# Design review: a nanobody against Piso0_001636 from *Pichia sorbitophila*

The most distinctive feature of this site is a tyrosine on an exposed strand, an aromatic, partly polar surface among greasy neighbours. It belongs to Piso0_001636 protein from the yeast *Pichia sorbitophila*, and the binder is a single-domain antibody (VHH). Every structure and every binding effect described here was computed; none was measured in a laboratory.

Target sequence: MQESNRFSGKLSKEQVMQNLTDYNAWSSVEEHEACIQGKPTVILTGIPPKKLVGSDQEKQLEWVVPLDIARGELDVGEINCWFSEIERISGHRPGRITLGTQNDDSTIVYYFVHDGIVKPQRN

Starting binder sequence: QVQLQESGGGLVQPGGSLRLSCAASGDVFRIEVIGWYRQSPGKQRELVATILSVGLKIHVYSVKGRFTISRENAKNAWYLQMNSLKPEDTGVYYCHAALSPELESWGQGTQVTVSS

A model of the two together, with the target as the first chain:
Amino acid sequence: MQESNRFSGKLSKEQVMQNLTDYNAWSSVEEHEACIQGKPTVILTGIPPKKLVGSDQEKQLEWVVPLDIARGELDVGEINCWFSEIERISGHRPGRITLGTQNDDSTIVYYFVHDGIVKPQRN
Amino acid sequence: QVQLQESGGGLVQPGGSLRLSCAASGDVFRIEVIGWYRQSPGKQRELVATILSVGLKIHVYSVKGRFTISRENAKNAWYLQMNSLKPEDTGVYYCHAALSPELESWGQGTQVTVSS
């Protein structure tokens, strides 16, 4: 079994994990094996150092889906599969997930994805 | 602080086309996510298409290949080109802009009716 990926270079999950831990000070960042539309993938969890939104609870666990923006498009069906797969893994359908978008210069931009609405994660 | 105004709705036959436009004014440089949503009679508002600030496009599957979202930065405007329209596409279409997790703006909506 491959330890973490199928490539010799960095994957989006590795860049997002590093960004969360080293540049954003998230704690307890962990990988979770998942299967989305028949394809193996990795979804992350972590705890931000402070509330991301004022109404959040302290130390709230966030689900983060890493994504390479080179793919260009994403459909809502895949997003629904993310929510369903997280529900399978954790036992609860989350109210939102965080999409961690990675571009080719290793910049990571985060978005909240709620049922039916997509918003930026930060001001 | 961002105001949005839609245009381009109307009555069209099945198979026809419409182009919706959304013009933004105010604090437009803070807009991070733009999109189009629709609400059919008796249903909740649903995402049709969105563009994230990084360029990634998201579409609901039922409109893929028929609708195209685009952005014209010079005019602070975005568009929804709707081709091969079906009666199921009938509803009120809203443009949407999000500036932060807690700050977003919606247009007033434009009616699209597809009937034979």
């Amino acid at each position: 079994m491959q330890e973490s990926n199928r490539f010799s270079g960095k994957l989006s999950k590795e860049q997002v994990m590093q960004n969360l831990t080293d540049y954003n000070a998230w704690s307890s960042v962990e990988e979770h094996e998942a299967c989305i539309q028949g394809k193996p993938t990795v979804i992350l969890t972590g705890i931000p150092p402070k509330k991301l939104v004022g109404s959040d609870q302290e130390k709230q666990l966030e689900w983060v889906v890493p994504l390479d923006i080179a793919r260009g498009e994403l459909d809502v069906g895949e997003i629904n599969c993310w929510f369903s797969e997280i529900e399978r893994i954790s036992g609860h359908r989350p109210g939102r997930i965080t999409l961690g978008t990675q571009n080719d210069d290793s910049t990571i931009v985060y978005y909240f994805v709620h049922d039916g609405i997509v918003k930026p994660q930060r001001n | 602080q961002v105001q949005l105004q839609e245009s381009g709705g109307g009555l069209v036959q099945p198979g026809g086309s419409l182009r919706l436009s959304c013009a933004a004014s105010g604090d437009v440089f803070r807009i991070e996510v733009i999109g189009w949503y629709r609400q059919s009679p008796g249903k909740q508002r649903e995402l049709v298409a969105t563009i994230l600030s990084v360029g990634l496009k998201i579409h609901v599957y039922s409109v893929k290949g028929r609708f195209t979202i685009s952005r014209e930065n010079a005019k602070n405007a975005w568009y929804l080109q709707m081709n091969s329209l079906k009666p199921e596409d009938t509803g009120v279409y809203y443009c949407h802009a999000a500036l932060s997790p807690e700050l977003e703006s919606w247009g007033q909506g434009t009616q699209v009716t597809v009937s034979s």

Residues are numbered sequentially along each chain as shown, not by an antibody scheme. The tyrosine is target Tyr111. In the starting model, binder Val33 (CDR1) and Leu52 and Val54 (CDR2) packed against it, while Ser53 hydrogen-bonded to it. Further along CDR2, Leu56 and Ile58 covered target Leu74, and the backbones of Lys57 and His59 paired with the target's. CDR3 lay over target Lys119 and Pro120, where Glu104 formed a salt bridge with Lys119. This design was the first baseline.

## L52A/E102S

Leu52, in CDR2, packed on target Tyr111; Glu102, in CDR3, packed on target Val53. The variant shortened both side chains, and it came out far behind in the prediction, so the baseline stayed as it was. Neither Ala52 nor Ser102 was placed with any confidence. Alanine probably offered too little greasy surface for Tyr111, although the two mutations were not separated.

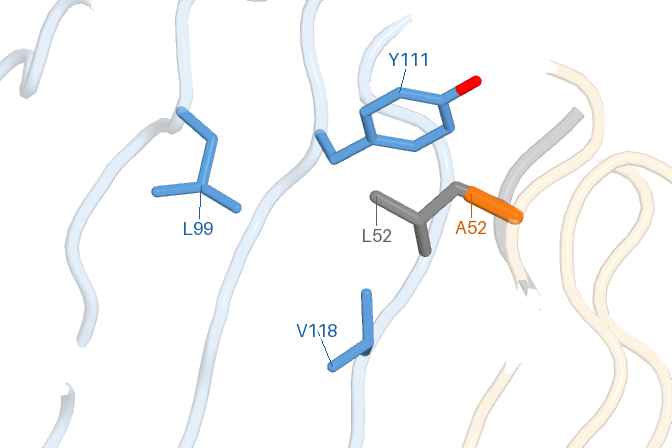
Close-up of L52A, with the old leucine in gray, the new alanine in orange and target Leu99, Tyr111 and Val118 in blue. Dashes in these pictures mark polar contacts in a single prediction; a bond that most other predictions lack is treated as absent in the text.

## K57T/L99M

Lys57, in CDR2, paired through its backbone with target Gly72 and Leu74. Leu99, in CDR3, only grazed target Pro120 and Arg122. With threonine and methionine in their places, predicted binding was stronger, and the variant became the baseline. Thr57 kept both backbone hydrogen bonds, while Met99 had no lasting contact. Several neighbouring contacts were lost, including that of binder Tyr37 with target Ile117, so the contacts do not explain the gain.

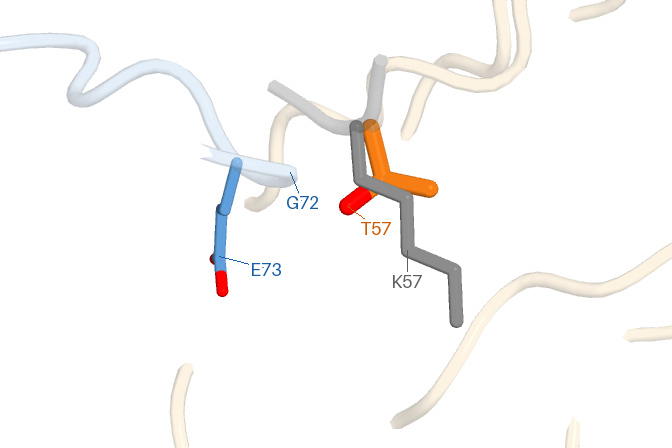
Close-up of K57T beside target Gly72 and Glu73.

## S53D/A98F/S100L

Ser53 hydrogen-bonded to target Tyr111, partly through its own backbone. In CDR3, Ala98 and Ser100 had no steady partner on the target. The triple variant was superior by the score and was carried forward as the baseline. Asp53 now made only slight contact with Tyr111, but Phe98 packed on target Ile117, Lys119 and Pro120, and Leu100 packed on Pro120. Elsewhere, binder Lys64 gained a salt bridge with target Asp75. The larger greasy side chains in CDR3 plausibly helped by covering more of the target, though the share owed to each mutation is unknown.

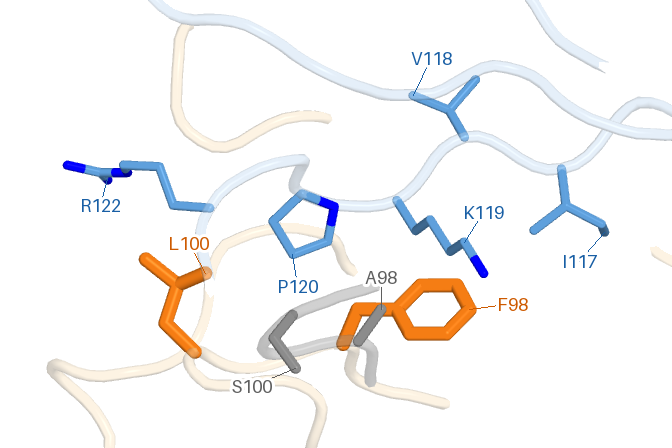
Close-up of A98F and S100L near target Ile117, Val118, Lys119, Pro120 and Arg122.

## F29S/E32R

Both positions are in CDR1. Phe29 did not touch the target; Glu32 packed on target Pro120. The variant was predicted to stabilize the complex relative to the baseline, and it took over that role. Ser29 remained out of contact. Arg32 still packed on Pro120 and added a hydrogen bond to the backbone of target Gln121, while Asp53 now hydrogen-bonded to Tyr111. Arginine's long, polar side chain probably contributed through the new bond, but an indirect effect of F29S cannot be excluded.

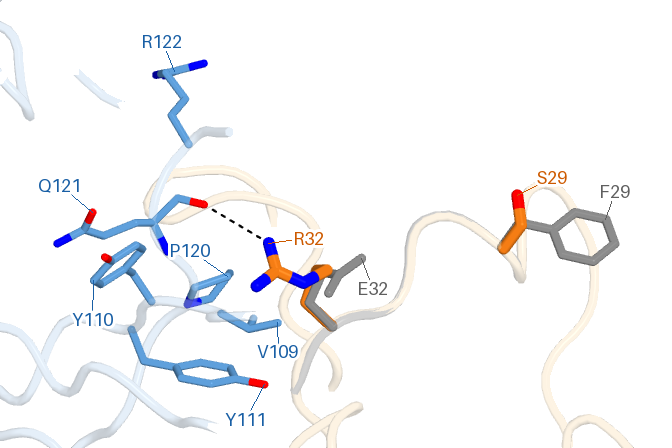
Close-up of E32R and F29S with target Val109, Tyr110, Tyr111, Pro120, Gln121 and Arg122.

## L52R/V54A

Two neighbouring CDR2 residues changed here. Leu52 packed on target Tyr111 and Val118. Val54 packed on Ile69, Thr101, Val109 and Tyr111, and its backbone hydrogen-bonded to Tyr111. The modelled interface deteriorated severely, and the variant was dropped. Neither new residue had a trustworthy position. A likely reason is that the pair put a charge on a largely greasy surface while trimming the side chain next to it.

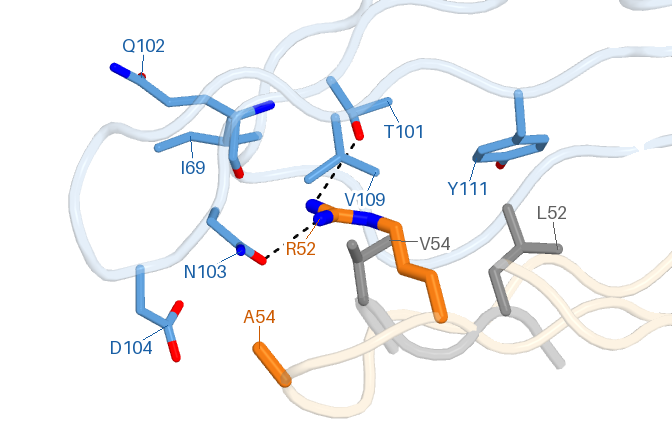
Close-up of L52R and V54A with target Ile69, Thr101, Gln102, Asn103, Asp104, Val109 and Tyr111.

## I58T/F98I/L100R

Ile58, in CDR2, packed on target Leu74 and Ile79. Phe98 covered Ile117, Lys119 and Pro120, and Leu100 skimmed Pro120 and Arg122. This variant was far inferior by the score, and the baseline held. Thr58 lost Ile79, Ile98 lost Ile117, and Arg100 made only marginal contact with Pro120. Arg32 gained a hydrogen bond to the backbone of target Tyr110, which did not make up the difference. Lost greasy contact is the simplest explanation, shared among the three mutations.

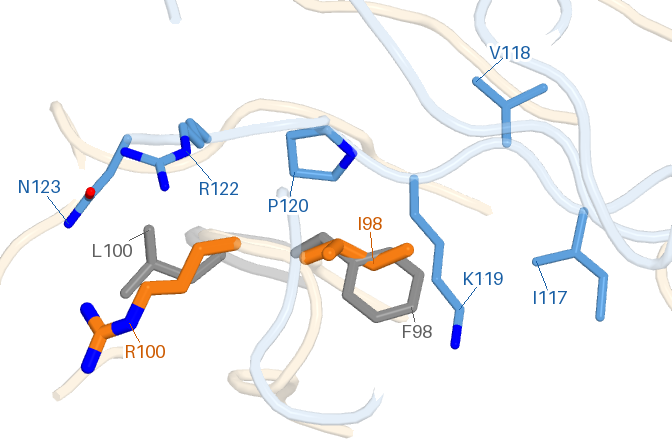
Close-up of F98I and L100R around target Ile117, Val118, Lys119, Pro120, Arg122 and Asn123.

## L52Q/L56Y/L100Y

Leu52 packed on target Tyr111 and Val118, Leu56 on Ile69 and Gly72, and Leu100 touched Pro120 and Arg122 only lightly. Replacing all three leucines left the variant far behind in the prediction, and it was not kept. The binder settled in a different pose. There, Gln52 hydrogen-bonded to Thr101 and Asn103, Tyr56 hydrogen-bonded to Asp104, and Tyr100 packed on Asn24. The added polar groups may have favoured this other arrangement, but the shift makes any single mutation hard to judge.

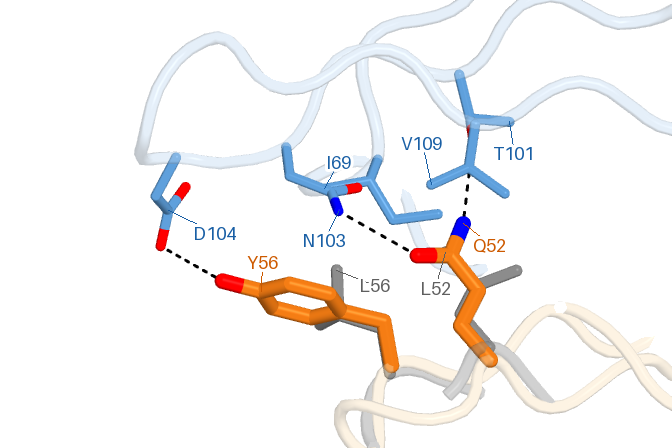
Close-up of L56Y and L52Q near target Ile69, Thr101, Asn103, Asp104 and Val109, with the old binder laid onto the new pose.

## L100F/P101K

These CDR3 neighbours both sat near target Pro120: Leu100 brushed it and Arg122, while Pro101 packed on it. The variant was predicted to destabilize the complex, by a clear rather than a drastic margin, and was set aside. Phe100 packed on Arg122, but Lys101 found no steady partner, and the salt bridge between binder Glu102 and target Arg122 disappeared. Loss of that charge pairing may have contributed.

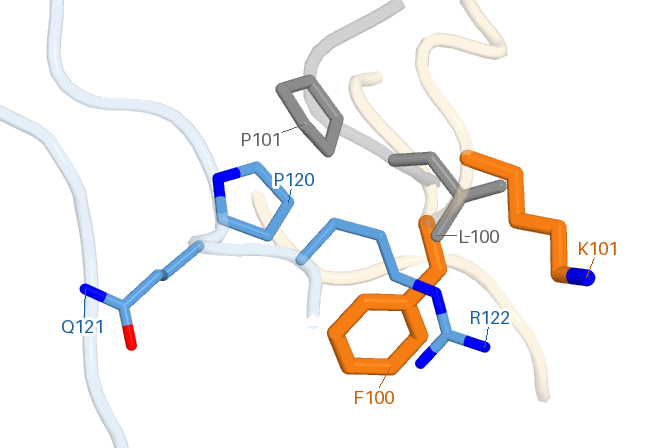
Close-up of P101K and L100F by target Pro120, Gln121 and Arg122, with the old binder laid onto the new pose.

## T57S/L100P

Thr57 held target Gly72 and Leu74 through backbone hydrogen bonds, and Leu100 lay lightly against Pro120 and Arg122. Predicted binding was much weaker with serine and proline, so the baseline was retained. Ser57 preserved the backbone pairing, and Pro100 even packed on Pro120. Leu56 moved off Ile69 towards Leu67, Glu73 and Leu74, and Phe98 lost Ile117. These shifts do not readily account for so large a drop.

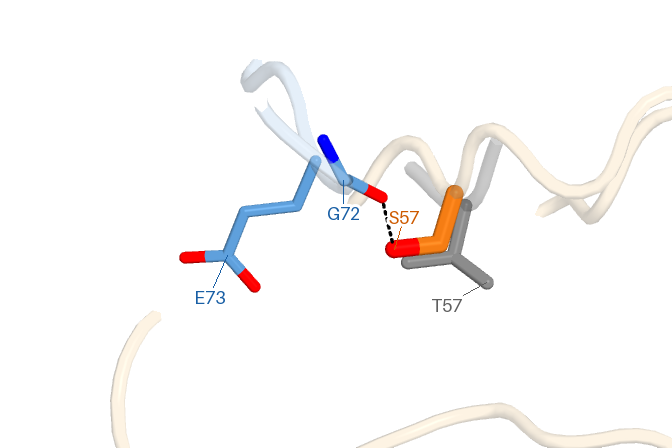
Close-up of T57S beside target Gly72 and Glu73.

## L56F/T57L

Leu56 packed on target Ile69 and Gly72; beside it, Thr57 made its two backbone hydrogen bonds. The variant finished far behind the baseline in the prediction and went no further. Phe56 spread over Leu67, Ile69, Arg71, Gly72, Glu73 and Leu74, and Leu57 kept the backbone pairing while adding Glu73. Against those gains, the salt bridge between Lys64 and target Asp75 was lost, as was the packing of framework Leu47 on Ile117. The bulkier side chains may have displaced these neighbours.

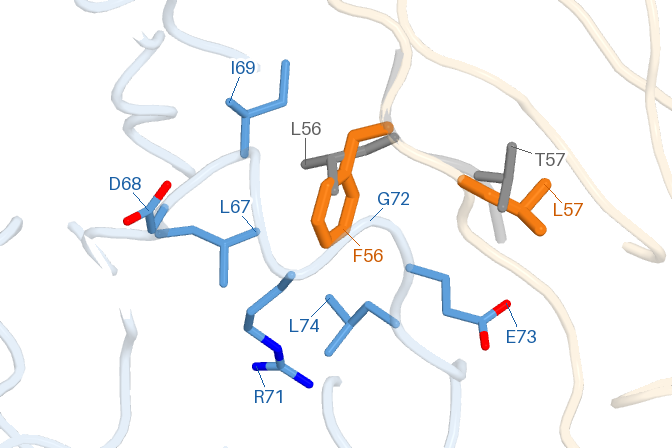
Close-up of L56F and T57L with target Leu67, Asp68, Ile69, Arg71, Gly72, Glu73 and Leu74.

## R32T/E102D

Arg32 packed on target Pro120 and hydrogen-bonded to the backbone of Gln121; Glu102 formed a salt bridge with Arg122. With both side chains shortened, the variant was plainly inferior by the score, and the baseline stood. Thr32 kept only Pro120, and Asp102 had no steady contact. Reduced reach probably cost both polar interactions, though their separate weights remain unknown.

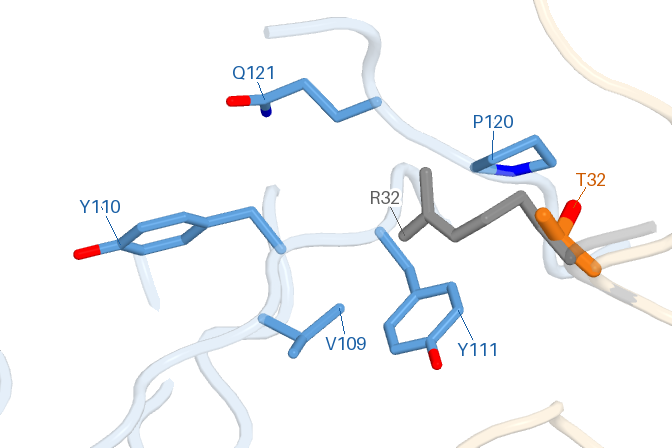
Close-up of R32T near target Val109, Tyr110, Tyr111, Pro120 and Gln121.

## L52Y/L56F/L100F

Three leucines became aromatic: Leu52, on target Tyr111 and Val118; Leu56, on Ile69 and Gly72; and Leu100, at the margin of Pro120 and Arg122. The modelled interface deteriorated sharply, leaving the baseline in place. Tyr52 lost Val118, and Phe100 had no steady contact, although Phe56 reached more residues than leucine had. Val54 lost its backbone hydrogen bond to Tyr111, and Phe98 lost Ile117. The added bulk may have disturbed the fit around these residues.

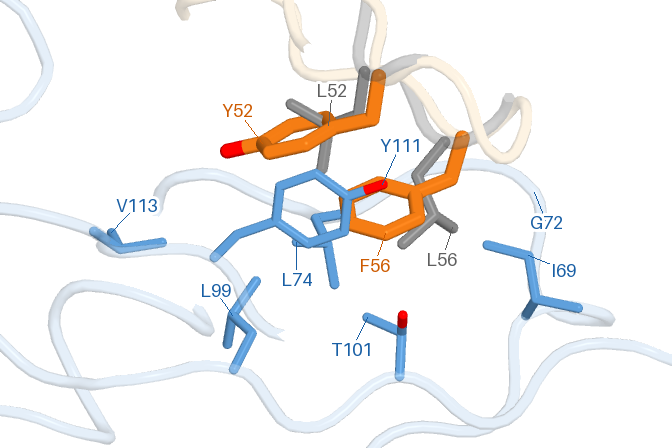
Close-up of L56F and L52Y with target Ile69, Gly72, Leu74, Leu99, Thr101, Tyr111 and Val113.

## L52I/L100V

Leu52 packed on target Tyr111 and Val118, while Leu100 made slight contact with Pro120 and Arg122. Both replacements were greasy too, yet the variant was predicted to destabilize the complex strongly and was discarded. Ile52 retained both partners, and Val100 still grazed Pro120. Nearby, however, Val54 lost its backbone hydrogen bond to Tyr111, and Leu47 lost Ile117. The changed side-chain shape at position 52 may have disturbed this region, but the direct contacts alone do not show it.

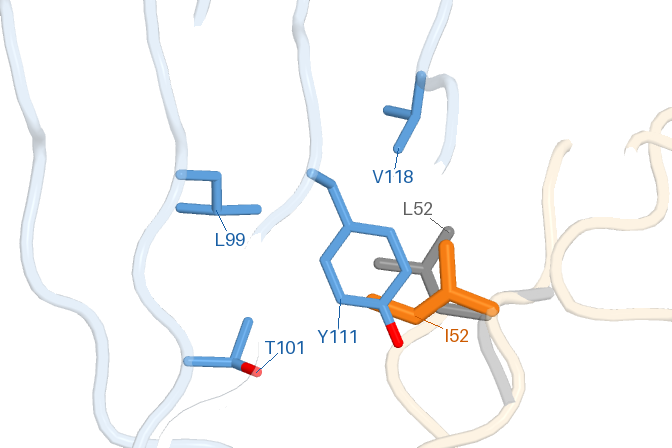
Close-up of L52I with target Leu99, Thr101, Tyr111 and Val118.

## R32T/T57S

Arg32 touched target Pro120 and the backbone of Gln121, and Thr57 paired with Gly72 and Leu74. Predicted binding was far weaker for this variant, and the baseline was unchanged. Thr32 lost the hydrogen bond to Gln121, as expected of a shorter side chain, while Ser57 kept its backbone pairing. Losses also appeared at Leu47, Val54 and Leu56, and the contacts do not reveal which mutation caused them.

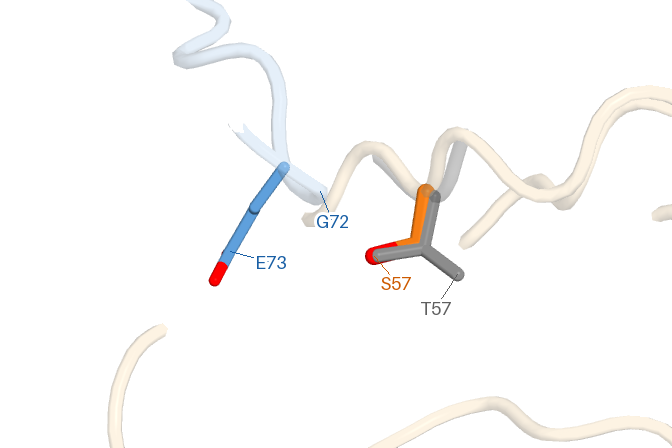
Close-up of T57S with target Gly72 and Glu73.

## L52I/T57L

Leu52 again started on target Tyr111 and Val118, with Thr57 bonded through its backbone to Gly72 and Leu74. The pair came out far behind in the prediction and was not adopted. Ile52 kept Tyr111 but not Val118; Leu57 kept its pairing and added Glu73. Two salt bridges vanished, Lys64 with target Asp75 and Glu102 with target Arg122, along with Val54's backbone bond to Tyr111. The lost charge pairs offer a plausible, partial explanation.

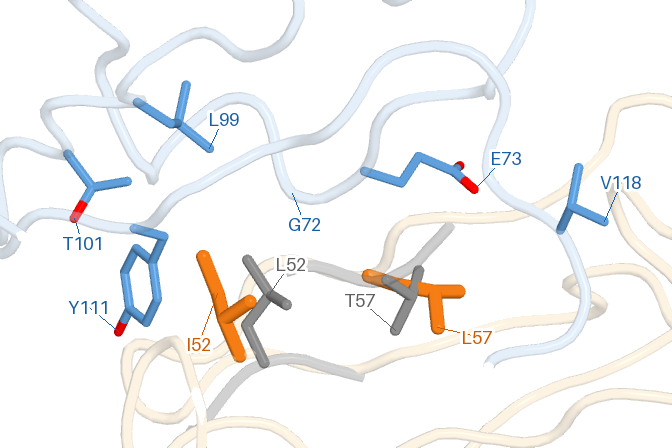
Close-up of T57L and L52I with target Gly72, Glu73, Leu99, Thr101, Tyr111 and Val118.

## L56F/L100Y/E102D

Leu56 packed on target Ile69 and Gly72, Leu100 lay at the edge of Pro120 and Arg122, and Glu102 formed its salt bridge with Arg122. The variant was clearly, though not drastically, inferior by the score, and the baseline remained. Phe56 touched seven target residues, from Leu67 to Thr101, and Pro101 gained Lys119 and Arg122. Asp102 only skimmed Arg122, however, and the shorter acid probably could not maintain the salt bridge.

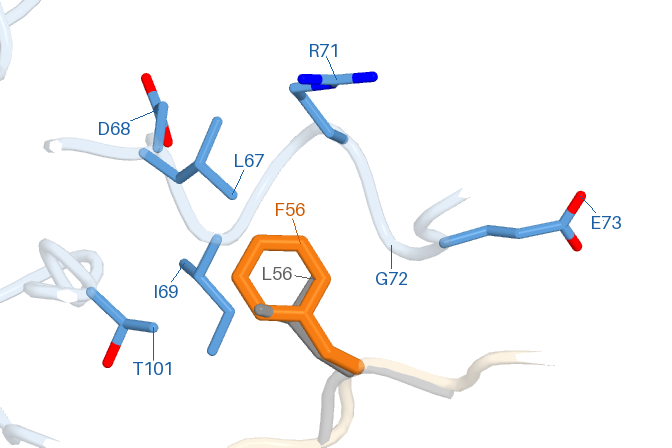
Close-up of L56F with target Leu67, Asp68, Ile69, Arg71, Gly72, Glu73 and Thr101.

## R32K/T57K/F98N

Arg32 contacted target Pro120 and the backbone of Gln121, Thr57 paired with Gly72 and Leu74, and Phe98 packed on Ile117, Lys119 and Pro120. The modelled interface deteriorated plainly, and the mutations were not carried forward. Lys32 kept Pro120 but not the hydrogen bond, Lys57 preserved the backbone pairing, and Asn98 held only Pro120. Swapping an aromatic ring for a small polar group likely removed useful packing, although all three changes could have contributed.

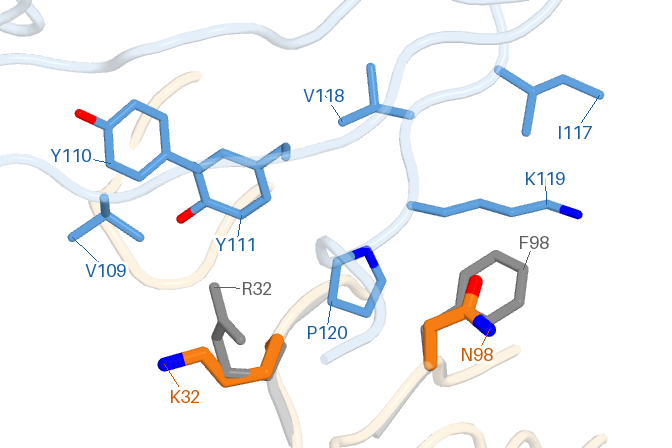
Close-up of R32K and F98N with target Val109, Tyr110, Tyr111, Ile117, Val118, Lys119 and Pro120.

## V33E/L52I/F98L

Val33, in CDR1, packed on target Tyr111 and Pro120; Leu52 on Tyr111 and Val118; and Phe98 on Ile117, Lys119 and Pro120. The variant was predicted to destabilize the complex severely, so the baseline was kept. None of the three new residues could be placed reliably. A negative charge at position 33, amid greasy contacts, is a likely contributor, but the other two mutations may have mattered as well.

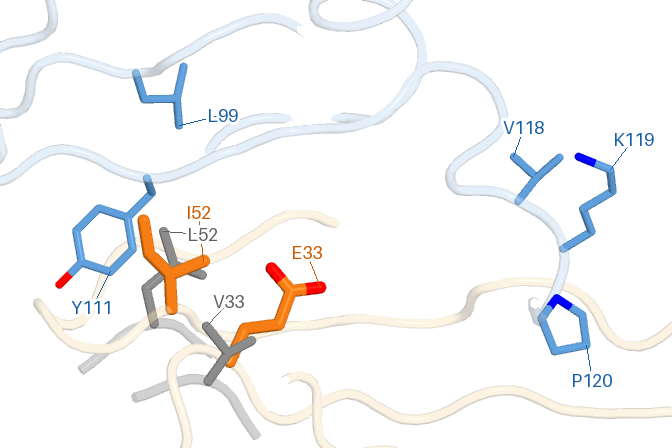
Close-up of L52I and V33E with target Leu99, Tyr111, Val118, Lys119 and Pro120.

## The best design overall

The F29S/E32R variant was never overtaken. Relative to the starting binder it carried F29S, E32R, S53D, K57T, A98F, L99M and S100L, and its predicted binding was far stronger. The interface was modelled with confidence.

Best binder sequence: QVQLQESGGGLVQPGGSLRLSCAASGDVSRIRVIGWYRQSPGKQRELVATILDVGLTIHVYSVKGRFTISRENAKNAWYLQMNSLKPEDTGVYYCHAFMLPELESWGQGTQVTVSS

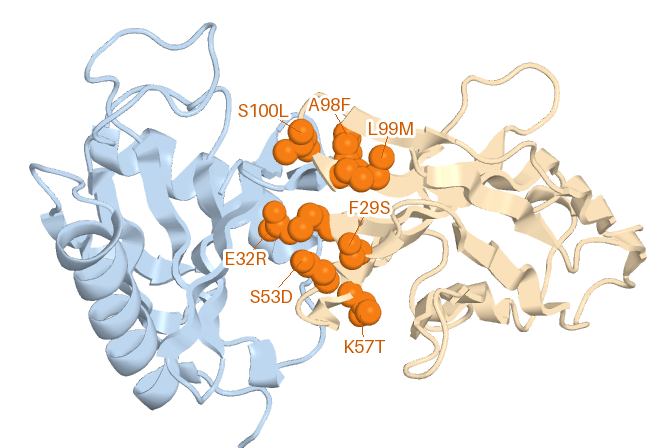
The whole complex, with the target in pale blue, the binder in pale orange and the side chains that differ from the start shown as orange spheres.

## What this target wants from a binder

Around target Tyr111, the predictions favored a compact greasy core of Val33, Leu52 and Val54. Leucine at 52 was the most consistent preference: alanine, arginine, glutamine, tyrosine and isoleucine all fell far behind, though always alongside other mutations. Isoleucine did so even when it kept leucine's contacts, so greasiness alone did not suffice. Charge at 33 and trimming at 54 were each tried only once, in company, and are best avoided provisionally.

Over target Ile117, Lys119 and Pro120, the predictions favored an aromatic side chain at 98. Phenylalanine arrived with a gain, and isoleucine, asparagine and leucine all accompanied losses. Leucine at 100 also arrived with a gain and outlasted every replacement, yet its contact was slight and its own value is unproven. Pro101 is worth keeping on the thinner evidence of one combined variant.

At the polar rim, Arg32 suited Pro120 and the backbone of Gln121; threonine and lysine lost the hydrogen bond. Glu102 paired with target Arg122, and aspartate did not sustain that salt bridge. Asp53, hydrogen-bonded to Tyr111, and Lys64, paired with target Asp75, completed the polar contacts of the best model.

Along target Gly72 and Leu74, the predictions favored Leu56, Thr57 and Ile58. Phenylalanine at 56 touched more of the target without any predicted benefit. At 57, every residue tried kept the backbone pairing, so that pairing cannot explain why threonine fared best. The broader lesson is to avoid counting contacts in isolation: a new side chain should also leave its neighbours' packing, hydrogen bonds and salt bridges intact.